# Reshaping a minibinder against the Coprobacter carbon storage regulator

The target was the carbon storage regulator from Coprobacter: MKGFTIYINDKKVNIAIKHGVSMIIVDQTCDKFCITVSGLDIERQEHQWWVRQDLTIGDKIRIVATEMEESDLPVKRTIIDRRNLYRRYSELKERLTKKGLLK

The starting binder had 71 residues: DEEIFVVIFQGDDGEFYLIIYLNTDDDEVEVLQVPIEIDGDGVYVYARYVDENGNEIVVEASDNEIEIEIQ

Here is the predicted structure of the unmutated complex.
């Protein structure tokens, strides 16, 4: 199945979700960059996280889109109802579509 | 007021996307959307942003790989 192999410095994380979305977000909050590796699993009705950490000067991230047999186990899972899951996905898509980022 | 984020995701369509969003105080928004293909030549992307404190993020993407470095 398709997913991402993510290297954060010397650490390696494999993520994939069979039915749902997976995402890697690097953003800046309070003068720090932070990486979040997460996904929405529609079948399990879960928000899943693999990574959430601050980034410091010298940190390197490499993300490879690839095929894999299975993902690593998430370190955190939050049960959400199906309606809320689709709403979050649709809100992201709509925001990106309004800005011309998605078709 | 300034915000930057880099999103790499796989949608429920199975396709991969890279999105770089830069919003600055002068109303300039720079946005790149690049599909990523595992087996094909990808579009080359380079983006660099430096915040008001001198913190720098560099994003470079080619083919099926994205590199992000904090400098």
């Amino acid at each position: 199945m398709k997913g991402f192999t993510i290297y954060i410095n010397d650490k390696k994380v494999n993520i994939a979700i069979k039915h749902g979305v997976s995402m890697i977000i690097v953003d800046q909050t309070c003068d720090k960059f932070c990486i979040t590796v997460s996904g929405l699993d529609i079948e399990r009705q879960e928000h899943q996280w693999w990574v959430r950490q601050d980034l410091t000067i010298g940190d390197k991230i490499r993300i490879v889109a690839t095929e894999m047999e299975e993902s690593d186990l998430p370190v955190k899972r939050t049960i959400i109802d199906r309606r809320n899951l689709y709403r979050r996905y649709s809100e992201l898509k709509e925001r990106l579509t309004k800005k011309g980022l998605l078709k | 007021d300034e915000e930057i984020f880099v999103v790499i995701f796989q949608g429920d369509d199975g396709e991969f996307y890279l999105i770089i969003y830069l919003n600055t105080d002068d109303d300039e928004v720079e946005v790149l959307q690049v599909p990523i293909e595992i087996d094909g030549d990808g579009v080359y992307v380079y983006a660099r942003y430096v915040d008001e404190n001198g913190n720098e993020i560099v994003v470079e993407a080619s083919d099926n790989e994205i590199e992000i470095e904090i400098q």

At the site, the binder's strand 1 paired through backbone hydrogen bonds with target S22, I24 and V26, while its strand 6 ran along target G58 to I63. Binder side chains met a hydrophobic surface including target F4, I24, F33, I61 and I63, and strands 2 and 3 reached the target's C-terminal tail.

All structures and changes in binding were predicted by computation, and none was confirmed by measurement. Each design was made from the incumbent, the best sequence so far.

## The paired strands and their flanks

Relative to the starting binder, Q10E+Q33W made the predicted interaction much weaker. Binder Q10 had rested against target K2 and F4 while pairing with S22, and binder Q33 had hydrogen-bonded to the backbone of target L102. The variant could not be placed reliably, leaving it unclear whether the added charge, the bulky ring or both were responsible.

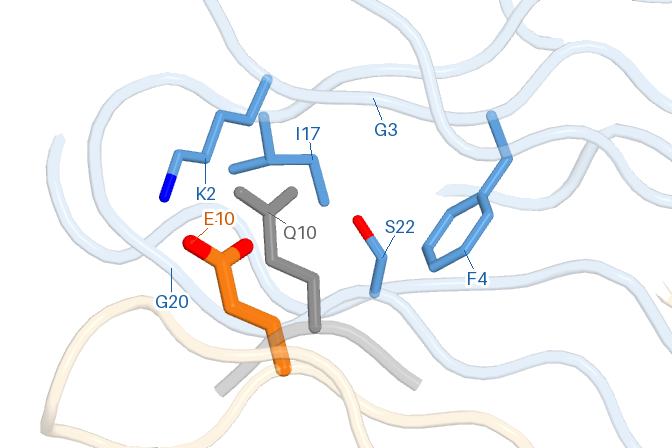
Q10E is shown near target K2, F4 and S22, with the old side chain gray, the new one orange and target residues blue. The close-ups each come from a single predicted structure, whose polar contacts are dashed; the discussion ignores those that don't recur across predictions.

With D51N+I57E+E69M, modelled binding became far looser. Binder D51 had hydrogen-bonded to target Q28, binder I57 had leaned on target F33, and binder E69 had grazed target D59 and K60. No dependable structure emerged, but a carboxylate beside the target's F33 ring was a plausible liability.

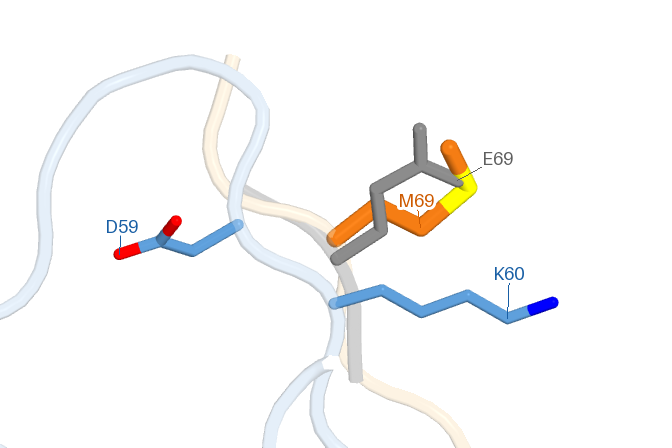
E69M is shown beside target D59 and K60.

The E65N+I66L variant was dropped, with much worse predicted binding. Binder E65 had formed a salt bridge with target R62 and touched V64, while binder I66 had paired with and packed against target I63. The new arrangement was uncertain, although neutral asparagine could not have preserved the salt bridge.

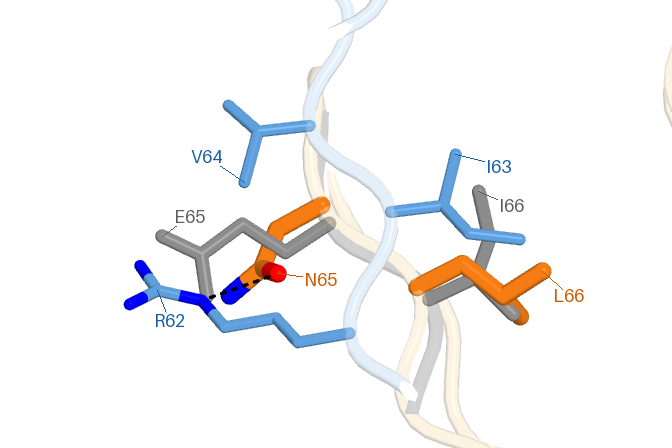
E65N+I66L is shown with target R62, I63 and V64.

Compared with the incumbent, F5L+V6Y+F9M greatly weakened the computed interaction. Binder F5 had lain against target D27, binder V6 had paired with target V26, and binder F9 had contacted target M23 and L102. Changing several side-chain shapes may have disturbed strand pairing, but there was no trustworthy model to show it.

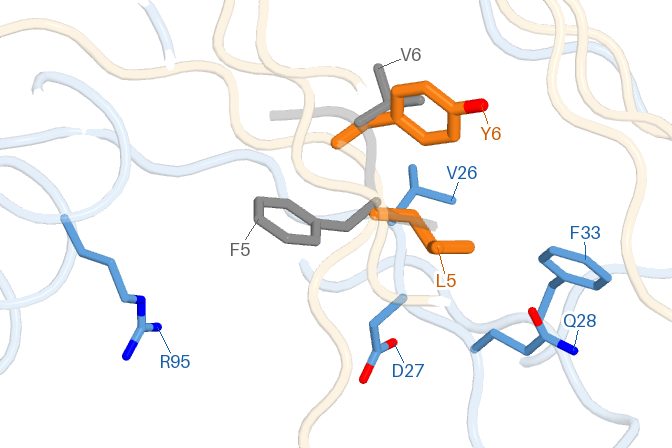
F5L+V6Y is shown near target V26, D27 and F33.

Introducing Q33W+N64L+E65L gave far looser predicted binding, with no well-defined complex. The binder lost the amides that had hydrogen-bonded to the backbone of target L102 and A65, along with the charge facing target R62. Hydrophobic replacements probably suited these polar partners poorly.

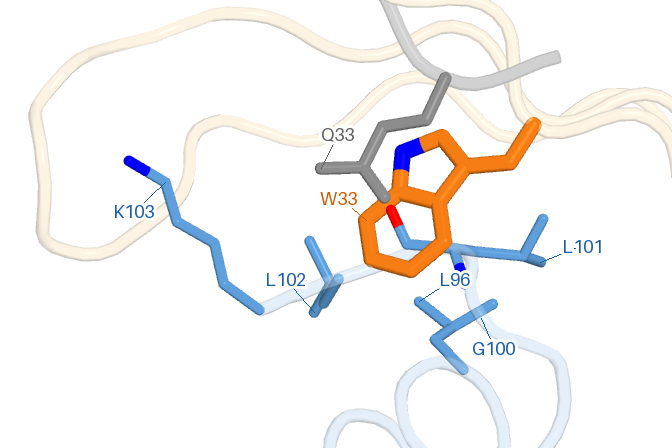
Q33W, laid onto the earlier design's pose, is shown near target L96, L101 and L102.

The V31I+N64S+I70Y variant was discarded, as it was expected to bind much worse. Binder V31 had touched target L101, and binder N64 had bonded to target A65. Binder I70 had nestled among target F33, L55, T56 and I57, where tyrosine may have been too large, though the variant's placement was unresolved.

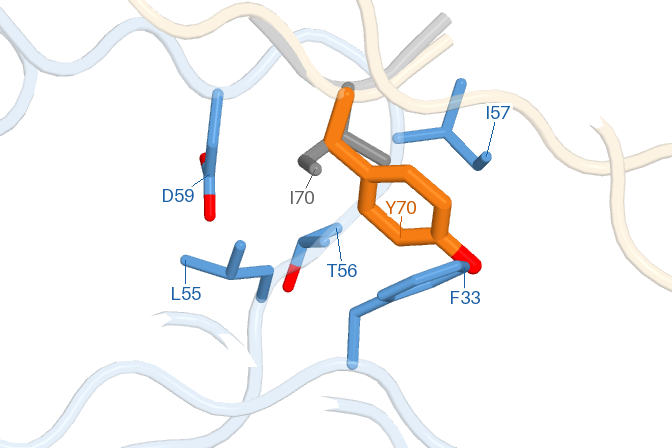
I70Y is shown among target F33, L55, T56 and I57.

Relative to the incumbent, still the starting sequence, I38L+Q71R strengthened the predicted interaction and was carried forward. Binder L38 met target K2, A65 and T66 just as isoleucine had, and binder R71, like glutamine, only brushed target I57. These unchanged contacts did not explain the gain.

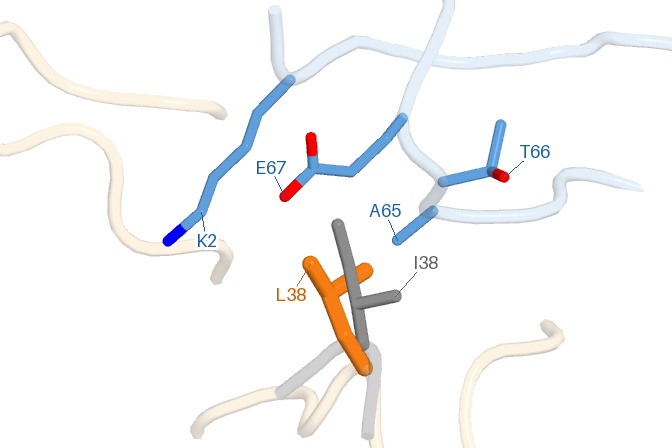
I38L is shown beside target K2, A65 and T66.

## The hydrophobic surface around target I63

Adding V7Y+I66E loosened modelled binding sharply. Binder V7 had packed against target I25, and binder I66 against target I63. No reliable complex resulted; burying a charge beside isoleucine or crowding the interface with tyrosine could each have been costly.

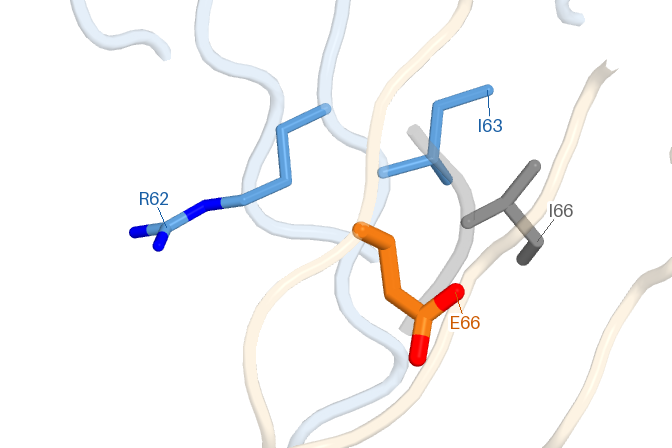
I66E is shown next to target R62 and I63.

The F5T+I8V variant was a keeper, predicted to bind better, and became the incumbent. Binder T5 retained the contact with target D27, and binder V8 retained those with target F4, I24 and I63. Binder I4 also gained a backbone hydrogen bond to target Q28. Threonine is β-branched and polar, so it may have suited a strand position facing aspartate.

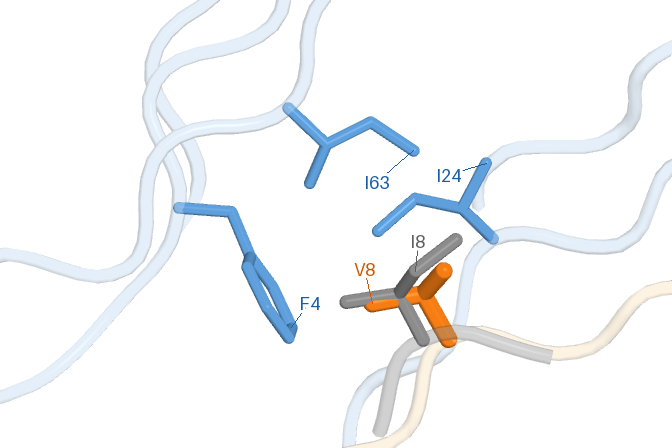
I8V is shown among target F4, I24 and I63.

Against this incumbent, I4V+V8L+R71Q made the computed interaction weaker. Shortening binder I4 removed its packing against target F33, a possible cause. Binder L8 kept valine's partners and binder Q71 remained peripheral. Elsewhere, binder I66 lost its packing against target I63, while binder V31 gained contact with target L101.

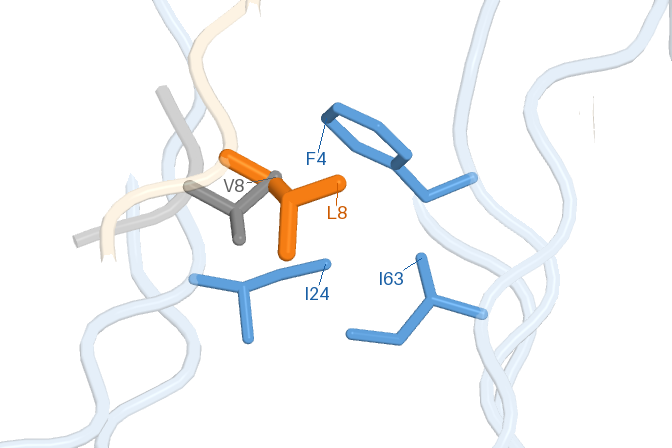
V8L is shown with target F4, I24 and I63.

With V8I+E67R, predicted binding held about steady, and the incumbent stayed. Binder I8 made the same contacts as valine. Binder E67 had rested against target R62, whereas the new arginine only skimmed target I61 and R62, with little apparent net cost.

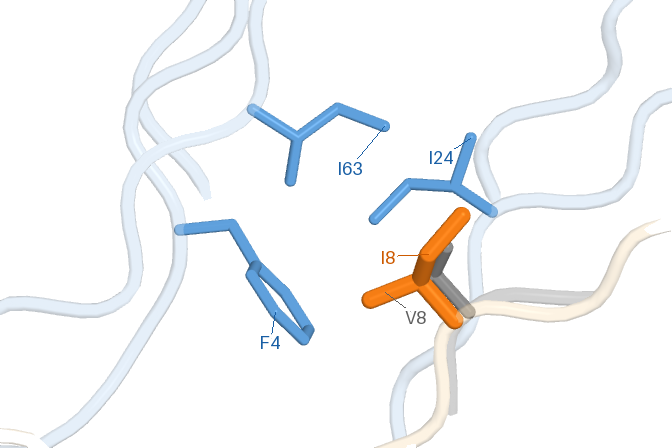
V8I is shown facing target F4, I24 and I63.

The V8I+Y17V variant brought no clear predicted gain or loss and was not kept. Binder position 8 again held its contacts. Truncating binder Y17 ended a glancing approach to target L101 and L102, and binder Q33 stopped packing against target L101. Both returns to isoleucine suggested that F5T had mattered more than I8V, although neither was tested alone.

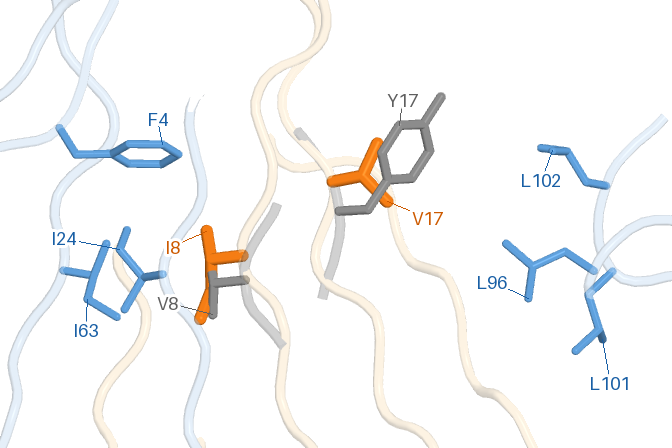
V8I+Y17V is shown with target F4, I24, I63, L101 and L102.

## The rim, the target's tail and the adjoining strands

Relative to the incumbent, E3T+D12E+I66V made the modelled interaction stronger, and all three were retained. Binder D12, by then only grazing target G20, V21 and Y89, became a longer glutamate that reached target I42. This may have offset lighter contact elsewhere: binder T3 eased away from target Q28, and binder V66 kept its backbone pairing with target I63 but lost the side-chain packing.

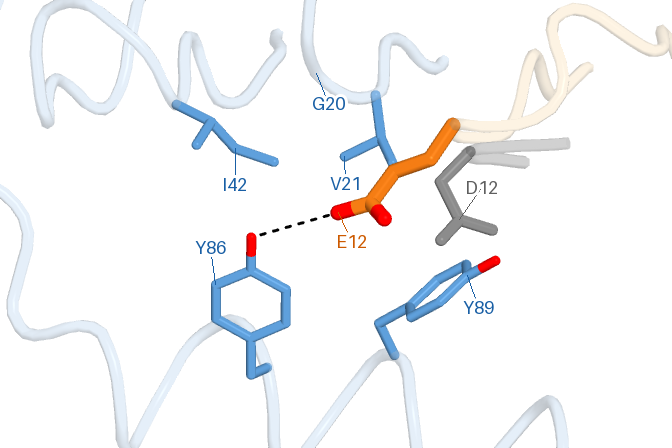
D12E is shown near target G20, V21, I42 and Y89.

Introducing D1S+G11D+Q33R gave tighter predicted binding and a new incumbent. Binder position 1 stayed clear of the target, and position 11 remained marginal. Binder Q33 had only brushed target L96 and L101, but arginine hydrogen-bonded to the backbone of target K99 and G100. Binder F9 and I19 also gained packing against target L101, and binder Y21 bonded to the backbone of target K99. A long hydrogen-bond donor plausibly helped secure the tail, although its effect was not isolated.

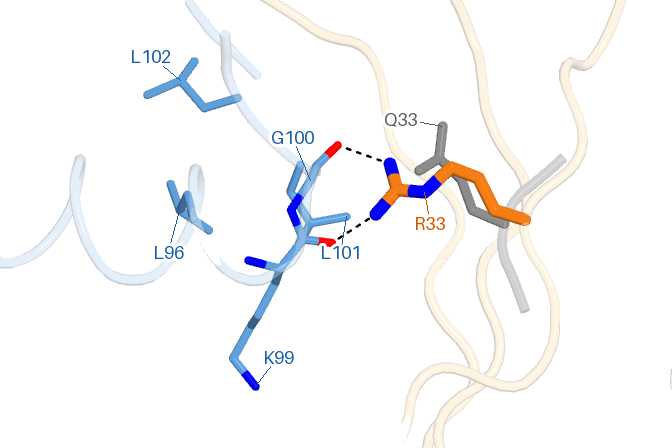
Q33R is shown beside target K99, G100 and L101.

The Y21W+I68N variant was dropped, with far worse computed binding. Binder W21 touched target L96 and K99 but lacked tyrosine's hydrogen bond to the latter. Binder N68 lost both the packing and the backbone pairing that isoleucine had made with target I61, consistent with a polar residue fitting poorly there. The binder shifted, and new bonds from its D39 and D41 to target A65, T66 and R62 apparently did not compensate.

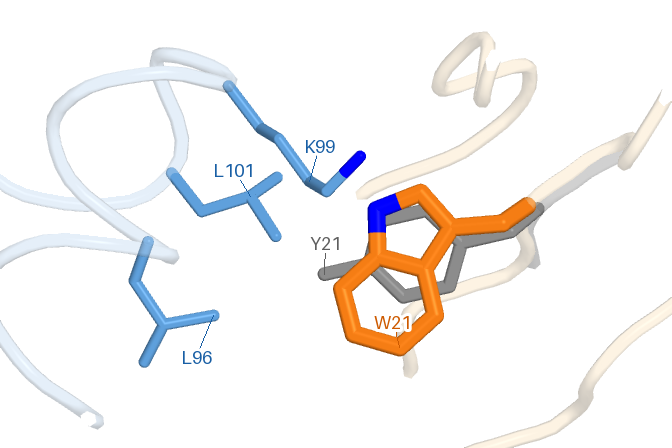
Y21W is shown with target L96, K99 and L101.

Compared with the incumbent, V6R+Q10Y made the predicted interaction much weaker. Binder R6 lay against target D27 and near the like charge of target R95. Binder Y10 traded target K2, F4 and S22 for V21 and L96. Target V26 and I24 now paired with binder V7 and F9, where they had previously met positions 6 and 8, suggesting that the strand had slipped by one residue.

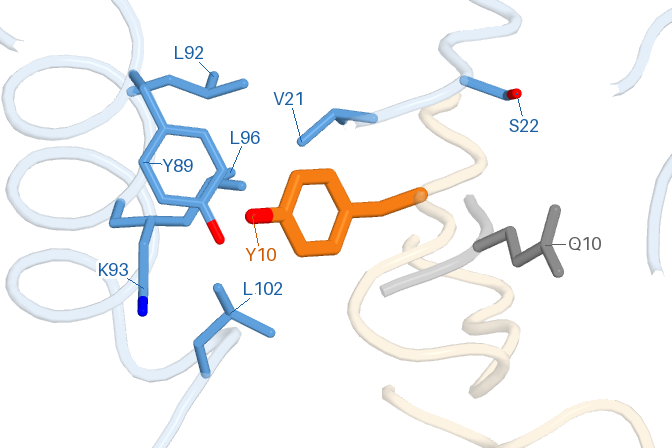
Q10Y is shown near target V21, S22 and L96.

## The whole interface

The best design was the one produced by D1S+G11D+Q33R, which also carried E3T, F5T, I8V, D12E, I38L, I66V and Q71R. It was predicted to bind far better than the start, with a confidently modelled interface.

Its sequence was: SETITVVVFQDEDGEFYLIIYLNTDDDEVEVLRVPIELDGDGVYVYARYVDENGNEIVVEASDNEVEIEIR

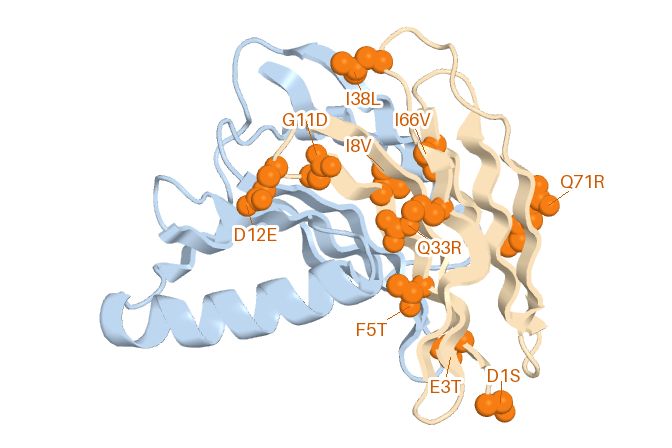
The whole complex is shown with the target pale blue, the binder pale orange and side chains that differ from the start as orange spheres.

The predictions favored a binder that kept both strands in register, with its V6, V8 and Q10 paired to target V26, I24 and S22, and its V66, I68 and I70 along target I63 to G58. They favored isoleucine at binder positions 4, 57 and 70 around target F33, and at 68 against target I61. Binder positions 8 and 66 accepted valine or isoleucine, while binder F16 and L38 covered target K2 and A65.

Around this core, the favored side chains were largely polar: binder T5 by target D27, binder E12 reaching target I42, binder N64 bonding to target A65, and binder E65 opposite target R62. The target's tail was held by hydrogen bonds from binder Y21 and R33 and by hydrophobic contact from binder F9 and I19.

Because substitutions always came in groups, these preferences remained inferences. The predictions argued against charged or polar residues on the hydrophobic surface, bulky replacements at binder positions 6, 7, 10 and 70, tryptophan at 21 or 33, and loss of the acid at 65.